The target is ribosome-binding factor A, from the bacterial candidate phyla.

Target sequence: MSTRQEKVNSLIQQLISQHLVEDKPEGITGLVTVTAVDVSGDLEHAKIFFSSLGQDPQDVLEILKKNIYEIQGVLYNKLEMKKVPRIAFISDSSGEYAEYISKVLKKLHGD

Starting minibinder: QNKGFKSPQLAKQFLQNLIHFLREKIRDMSEEEAGDYTLEFITENLSEEKKEELAKIARKEKFSSEHQKVADLFLEAYEEYKELKKNQ

Predicted structure:
Amino acid sequence: MSTRQEKVNSLIQQLISQHLVEDKPEGITGLVTVTAVDVSGDLEHAKIFFSSLGQDPQDVLEILKKNIYEIQGVLYNKLEMKKVPRIAFISDSSGEYAEYISKVLKKLHGD
Amino acid sequence: QNKGFKSPQLAKQFLQNLIHFLREKIRDMSEEEAGDYTLEFITENLSEEKKEELAKIARKEKFSSEHQKVADLFLEAYEEYKELKKNQ
């Protein structure tokens, strides 16, 4: 991952995290935390990983999707970039990614 | 795995989010209700390591008076959590 991608990841995480605290979308009742951002190499797309405590992550995901244009607008207004990545939210609170990696490692080690 | 935070910066950011979240949740609660809610929330949602890491930060940080009240509530709930755990 390039230094530019790392800077963009950090900026997006900061801006989205601040937005979710200051202008929380209606319907979010849990503690939502941005846990990672993964911007594509061409900077056209960014995956926003989040966790949700005290609210079903799937319910949070649907609320974030309903508010995606407002959240995308935060990036458009605040990132000083020629391209603003199109964002997509991905739930991290299920442990699904960590569980998948654990299964892959077990297969490689002969479990 | 219920480990601690990946970095001190993430723990500090999480604490700030937690304080804001708790302030909103307890706004219309009595003092007793707020304490019970806070205790239940941290018991159900935070690992042992995360509870202690957040408590260490909360003891060291200075907050606005409104946020300090919530930080103190969190710390009181954590002390109560530790007392309850001793009696298991």

All structures and effects of mutations described here were predicted computationally, not measured.

The first design changed two residues in the binder's first helix, Leu10→Asp and Asn17→Gln. Leu10 had only grazed target Gln13, and Asn17 had lightly touched target Val21 and Leu31. The prediction for the pair was improved binding, and this design became the current lead. Asp10 made no lasting contact, while Gln17 settled against target Thr33, and binder His20 lost a hydrogen bond to the backbone of target Val21. Glutamine's longer reach toward the target strand may have helped, though neither mutation was tested alone.

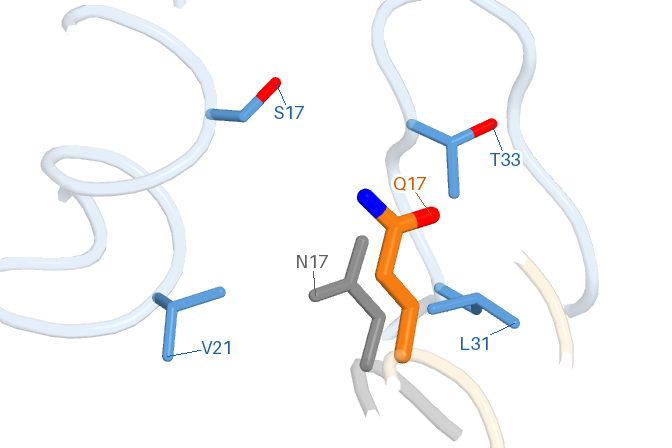
Asn17→Gln, with the old side chain in gray, the new one in orange, and target Ser17, Val21, Leu31 and Thr33 in blue. The close-ups each come from a single predicted structure, whose polar contacts are dashed; the discussion ignores those that don't recur across predictions.

Next came Phe14→Arg and Leu18→Val, in the same helix. Phe14 had rested on target Leu31, Thr33 and Leu53, and Leu18 on Leu31. With these mutations, predicted binding got far worse. The binder could not be placed reliably, possibly because a largely nonpolar patch now faced a charge and a shorter side chain.

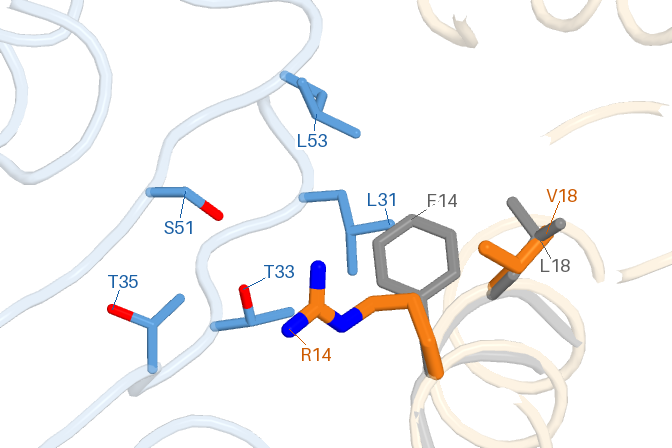
Phe14→Arg and Leu18→Val, overlaid on the lead's pose near target Leu31, Thr33 and Leu53.

Leu46→Gln altered a binder loop residue that just brushed target Leu53. The modelled interaction suffered, and the binding geometry became uncertain. So marginal a contact hardly explains the loss, although leucine may have supported the binder's own fold.

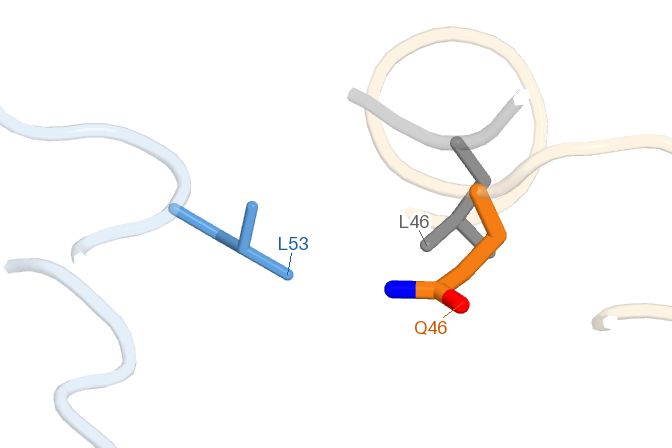
Leu46→Gln beside target Leu53.

Phe14→Arg was then tried alone, replacing the ring that lay across target Leu31, Thr33 and Leu53. Its predicted affinity trailed that of the current lead by a wide margin, and no dependable complex emerged. This mutation was thus damaging by itself, probably because burying arginine's charge against leucines is costly.

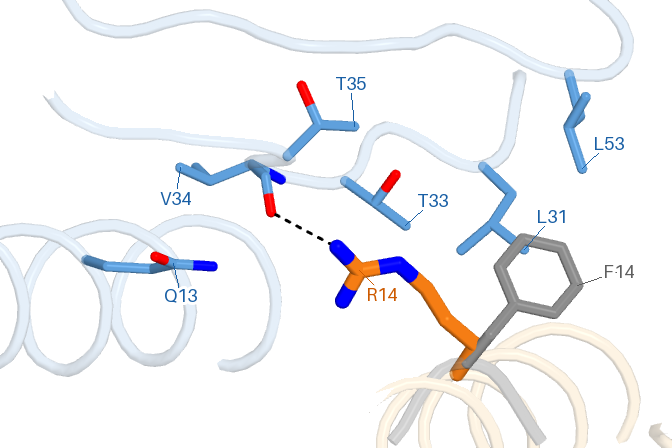
Phe14→Arg among target residues including Leu31, Thr33 and Leu53.

Farther along the first helix, Phe21→Leu was paired with Lys25→Arg. Phe21 had covered target Gly30 and Leu31, while Lys25 had hydrogen-bonded to the backbone of target Thr29. There was reason to expect much weaker binding from this pair, and its placement was unreliable. Glycine leaves the backbone open to a flat ring, which leucine may have imitated poorly, but arginine could have shared the blame.

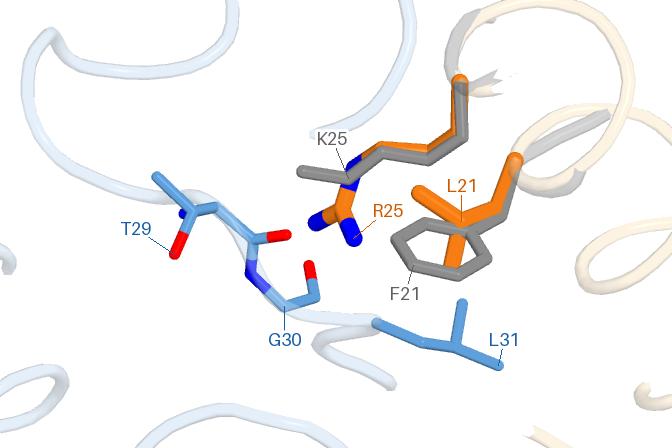
Phe21→Leu and Lys25→Arg, superimposed on the lead's pose by target Thr29, Gly30 and Leu31.

Lys25→Glu reversed the charge of the residue bonded to the backbone of target Thr29. In the prediction, this design performed worse than the current lead. Its contacts could not be trusted, but glutamate cannot donate a hydrogen bond to a backbone carbonyl as lysine can, a plausible reason for the loss.

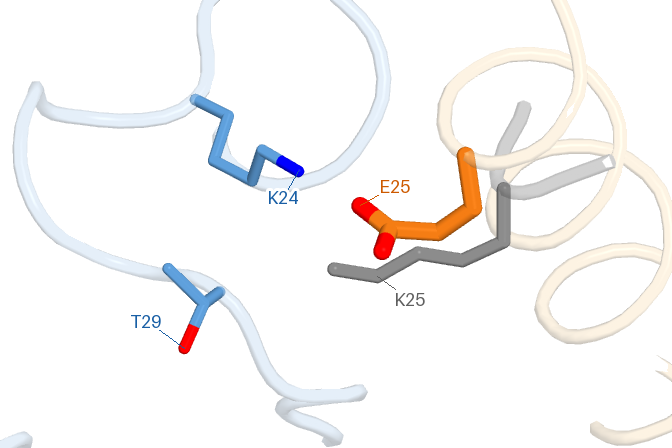
Lys25→Glu near target Lys24 and Thr29.

Phe21→Ile and Lys25→Ile replaced the ring over target Gly30 and Leu31 and the amine bonded to target Thr29. The computed result was severely impaired binding, with no well-defined complex. Isoleucine offers neither a flat face nor a side-chain hydrogen bond donor, and its branching near the backbone suits helices less well. Any of these could have mattered.

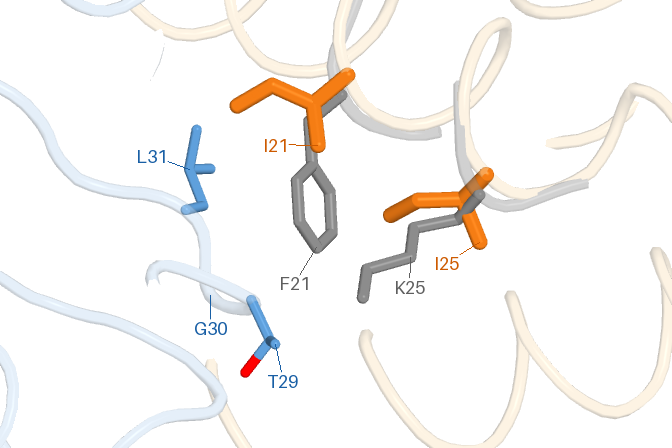
Phe21→Ile and Lys25→Ile, laid onto the lead's pose beside target Thr29, Gly30 and Leu31.

His20→Val changed a first-helix residue that leaned on Val21 in the target's helix. Here, predicted binding stayed about where it was, and the current lead kept its histidine. The smaller valine only skimmed target Val21, suggesting that close packing at this spot contributed little.

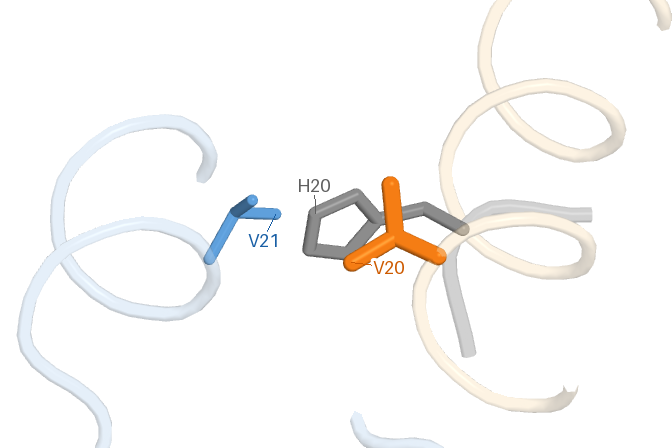
His20→Val opposite target Val21.

Lys25→Ala cut back the side chain that reached the backbone of target Thr29. The predicted interaction suffered. Alanine held no consistent contact with the target. Since it introduced no negative charge, the result suggested that lysine itself was useful, and that repulsion was not needed to explain the glutamate result.

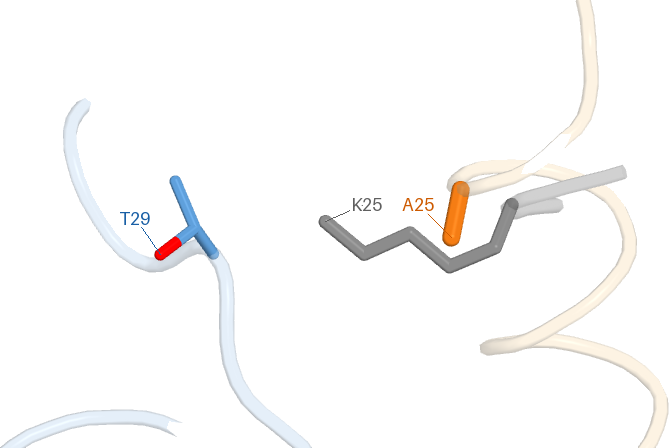
Lys25→Ala near target Thr29.

Another design combined Leu18→Val with Leu46→Val. The helical Leu18 had sat against target Leu31, and the loop's Leu46 at the edge of target Leu53. Expected affinity fell far below that of the current lead, and the binder had no convincing placement. Both side chains stayed hydrophobic, so lost length or altered shape at either site was the likelier cause.

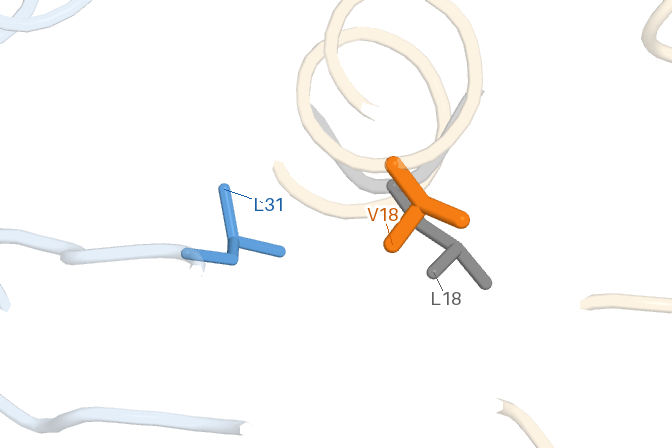
Leu18→Val in the double mutant, with target Leu31.

Phe14→Trp enlarged the ring that met target Leu31, Thr33 and Leu53. The calculation gave reason to expect far weaker binding, and left the arrangement of the complex in doubt. Aromatic character was apparently not enough: the bulkier indole may not have fitted where phenylalanine did.

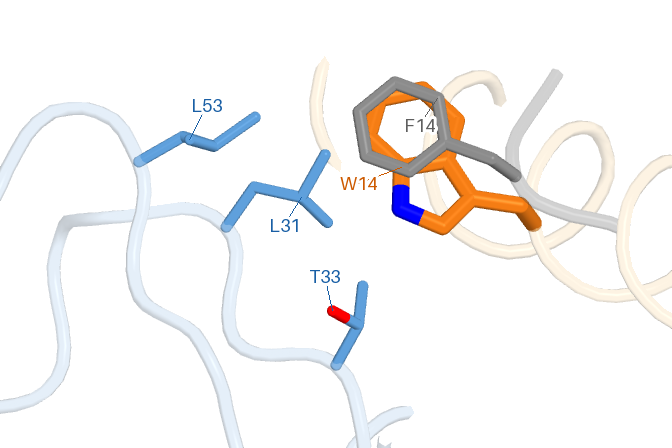
Phe14→Trp with target Leu31, Thr33 and Leu53.

Gln13→Glu and Lys25→Asn came together in the first helix. The binder's Gln13 had faintly touched the target's own Gln13, and Lys25 had bonded to target Thr29. This design was predicted to perform worse than the current lead. No reliable contacts could be read from it. Asparagine was probably too short to replace lysine, in keeping with the alanine result, though the part played by Glu13 remained unknown.

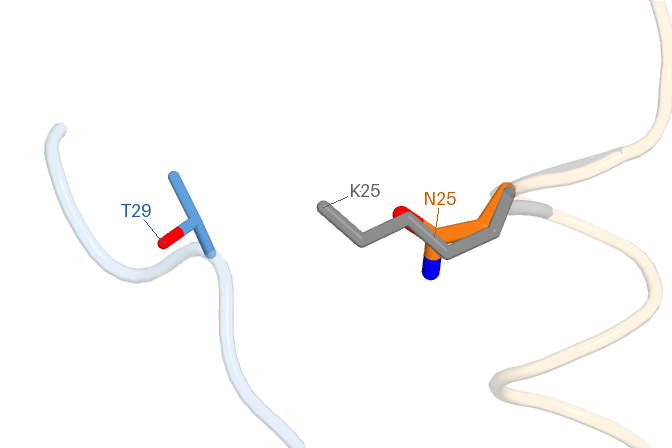
Lys25→Asn, overlaid on the lead's pose next to target Thr29.

Gln13→Leu and Gln16→Trp changed neighbouring turns of that helix. Binder Gln13 had made only its glancing contact with target Gln13, and Gln16 had no regular partner on the target. The prediction was greatly improved binding, and this design became the current lead. Leu13 packed against target Gln13 and Ser17, Trp16 lay on target Gln18 and Val21, and binder Gln17 gained a hydrogen bond to the backbone of target Val32. The two hydrophobic side chains likely buried more of the target's helix, although their contributions could not be separated.

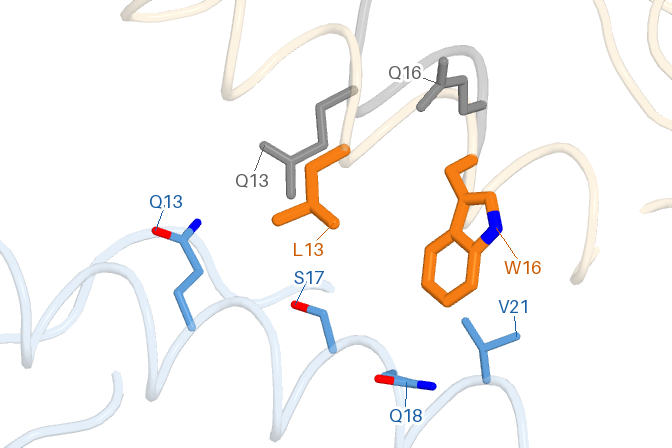
Gln13→Leu and Gln16→Trp with target Gln13, Ser17, Gln18 and Val21.

On this background, Phe14→Val was combined with Asn45→His. Phe14 had spanned target Leu31, Thr33 and Leu53, while Asn45, in the binder's second helix, had touched Leu53. With this pair, modelled binding got worse. Val14 retained only target Thr33, His45 stayed on target Leu53, and binder Asp10 gained a hydrogen bond to target Gln13. Losing the ring's contact with both leucines seemed the likeliest cause, though histidine's effect was not isolated.

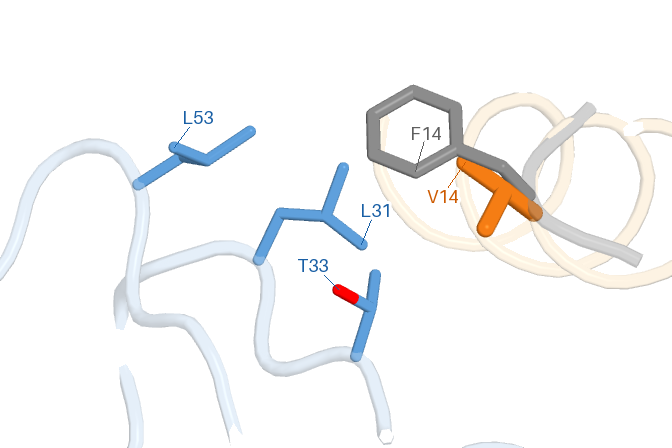
Phe14→Val facing target Leu31, Thr33 and Leu53.

Asn45→Tyr changed just the second-helix residue resting on target Leu53. The predicted interaction benefited, and the mutation joined the current lead. Tyr45 kept the contact with target Leu53 and extended it to Gly54 in the adjoining loop. Its broad ring probably covered surface that asparagine could not reach.

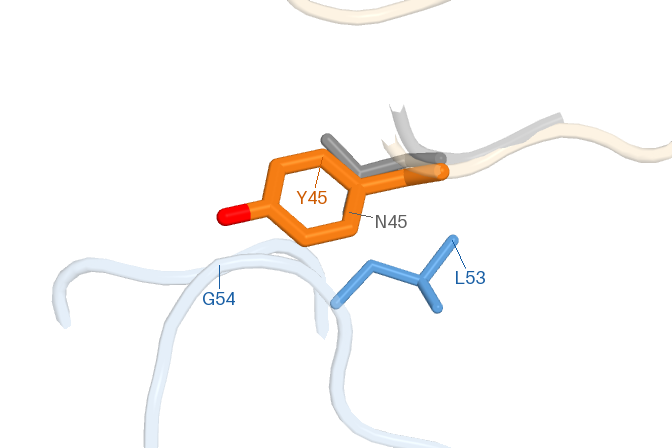
Asn45→Tyr beside target Leu53 and Gly54.

Phe14→Ile was then paired with Gln17→Tyr. Phe14 still lay on target Leu31, Thr33 and Leu53, while Gln17 touched target Val21 and Thr33 and bonded to the backbone of Val32. Computed affinity lagged far behind that of the current lead, and no trustworthy structure resulted. Isoleucine may have covered the leucines poorly, and the rigid tyrosine may have been unable to reproduce glutamine's hydrogen bond.

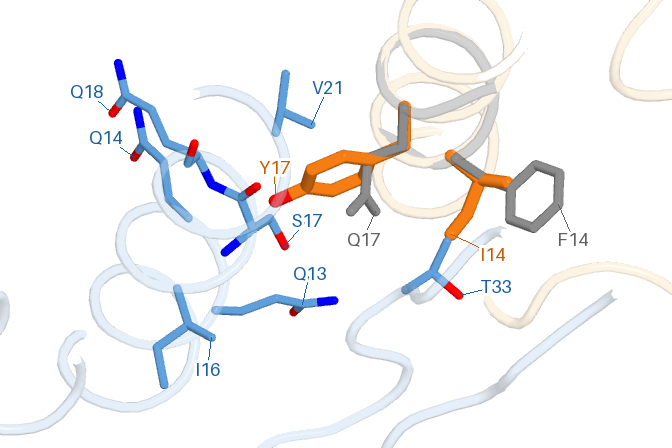
Gln17→Tyr and Phe14→Ile, superimposed on the lead's pose, with target residues including Ser17, Val21 and Thr33.

Leu18→Val, by itself, shortened a side chain that pressed on target Leu31. Binding was expected to be much weaker, and the binder's position was again uncertain. Valine may have fallen short of target Leu31 or unsettled the binder's helix. This mutation could have accounted for the losses in both earlier pairs that contained it, though that did not clear its partners.

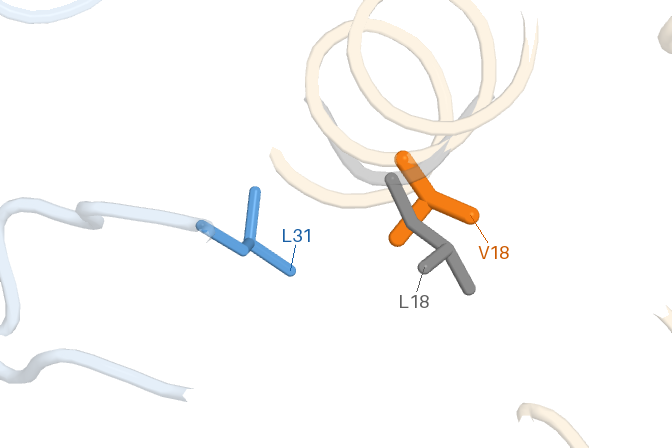
Leu18→Val as a single mutation, with target Leu31.

The best design overall carried Leu10→Asp, Gln13→Leu, Gln16→Trp, Asn17→Gln and Asn45→Tyr. It was predicted to bind far better than the starting minibinder, and its interface was modelled with confidence.

Final sequence: QNKGFKSPQDAKLFLWQLIHFLREKIRDMSEEEAGDYTLEFITEYLSEEKKEELAKIARKEKFSSEHQKVADLFLEAYEEYKELKKNQ

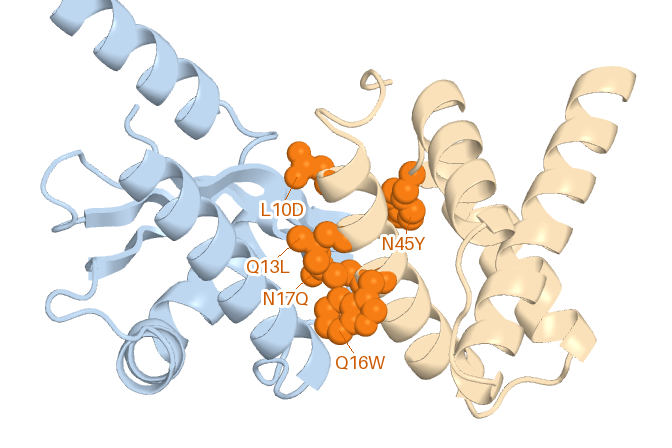
The final complex, with the target in pale blue, the binder in pale orange and the mutated side chains as orange spheres.

Taken together, the predictions favored a closely fitted hydrophobic cover over target Leu31 and Leu53. Binder Phe14 spanned both, and Leu18, Phe21 and the untested Phe41 gathered around Leu31. Tyrosine at binder position 45 extended that cover to target Gly54, while leucine at 13 and tryptophan at 16 together engaged the target's helix.

The favored polar residues were long enough to reach the target's backbone: binder Gln17 to Val32, and binder Lys25 to Thr29. Binder Glu24 also formed a salt bridge with target Lys24 in the final model, though its value was never tested. Binder position 20 tolerated valine.

The predictions argued against charging, enlarging or shrinking binder Phe14, shortening Leu18, trading Lys25 for a short or acidic residue, or putting glutamine in place of Leu46. Aliphatic replacements for binder Phe21 also fared badly, although they were only tried alongside mutations of Lys25.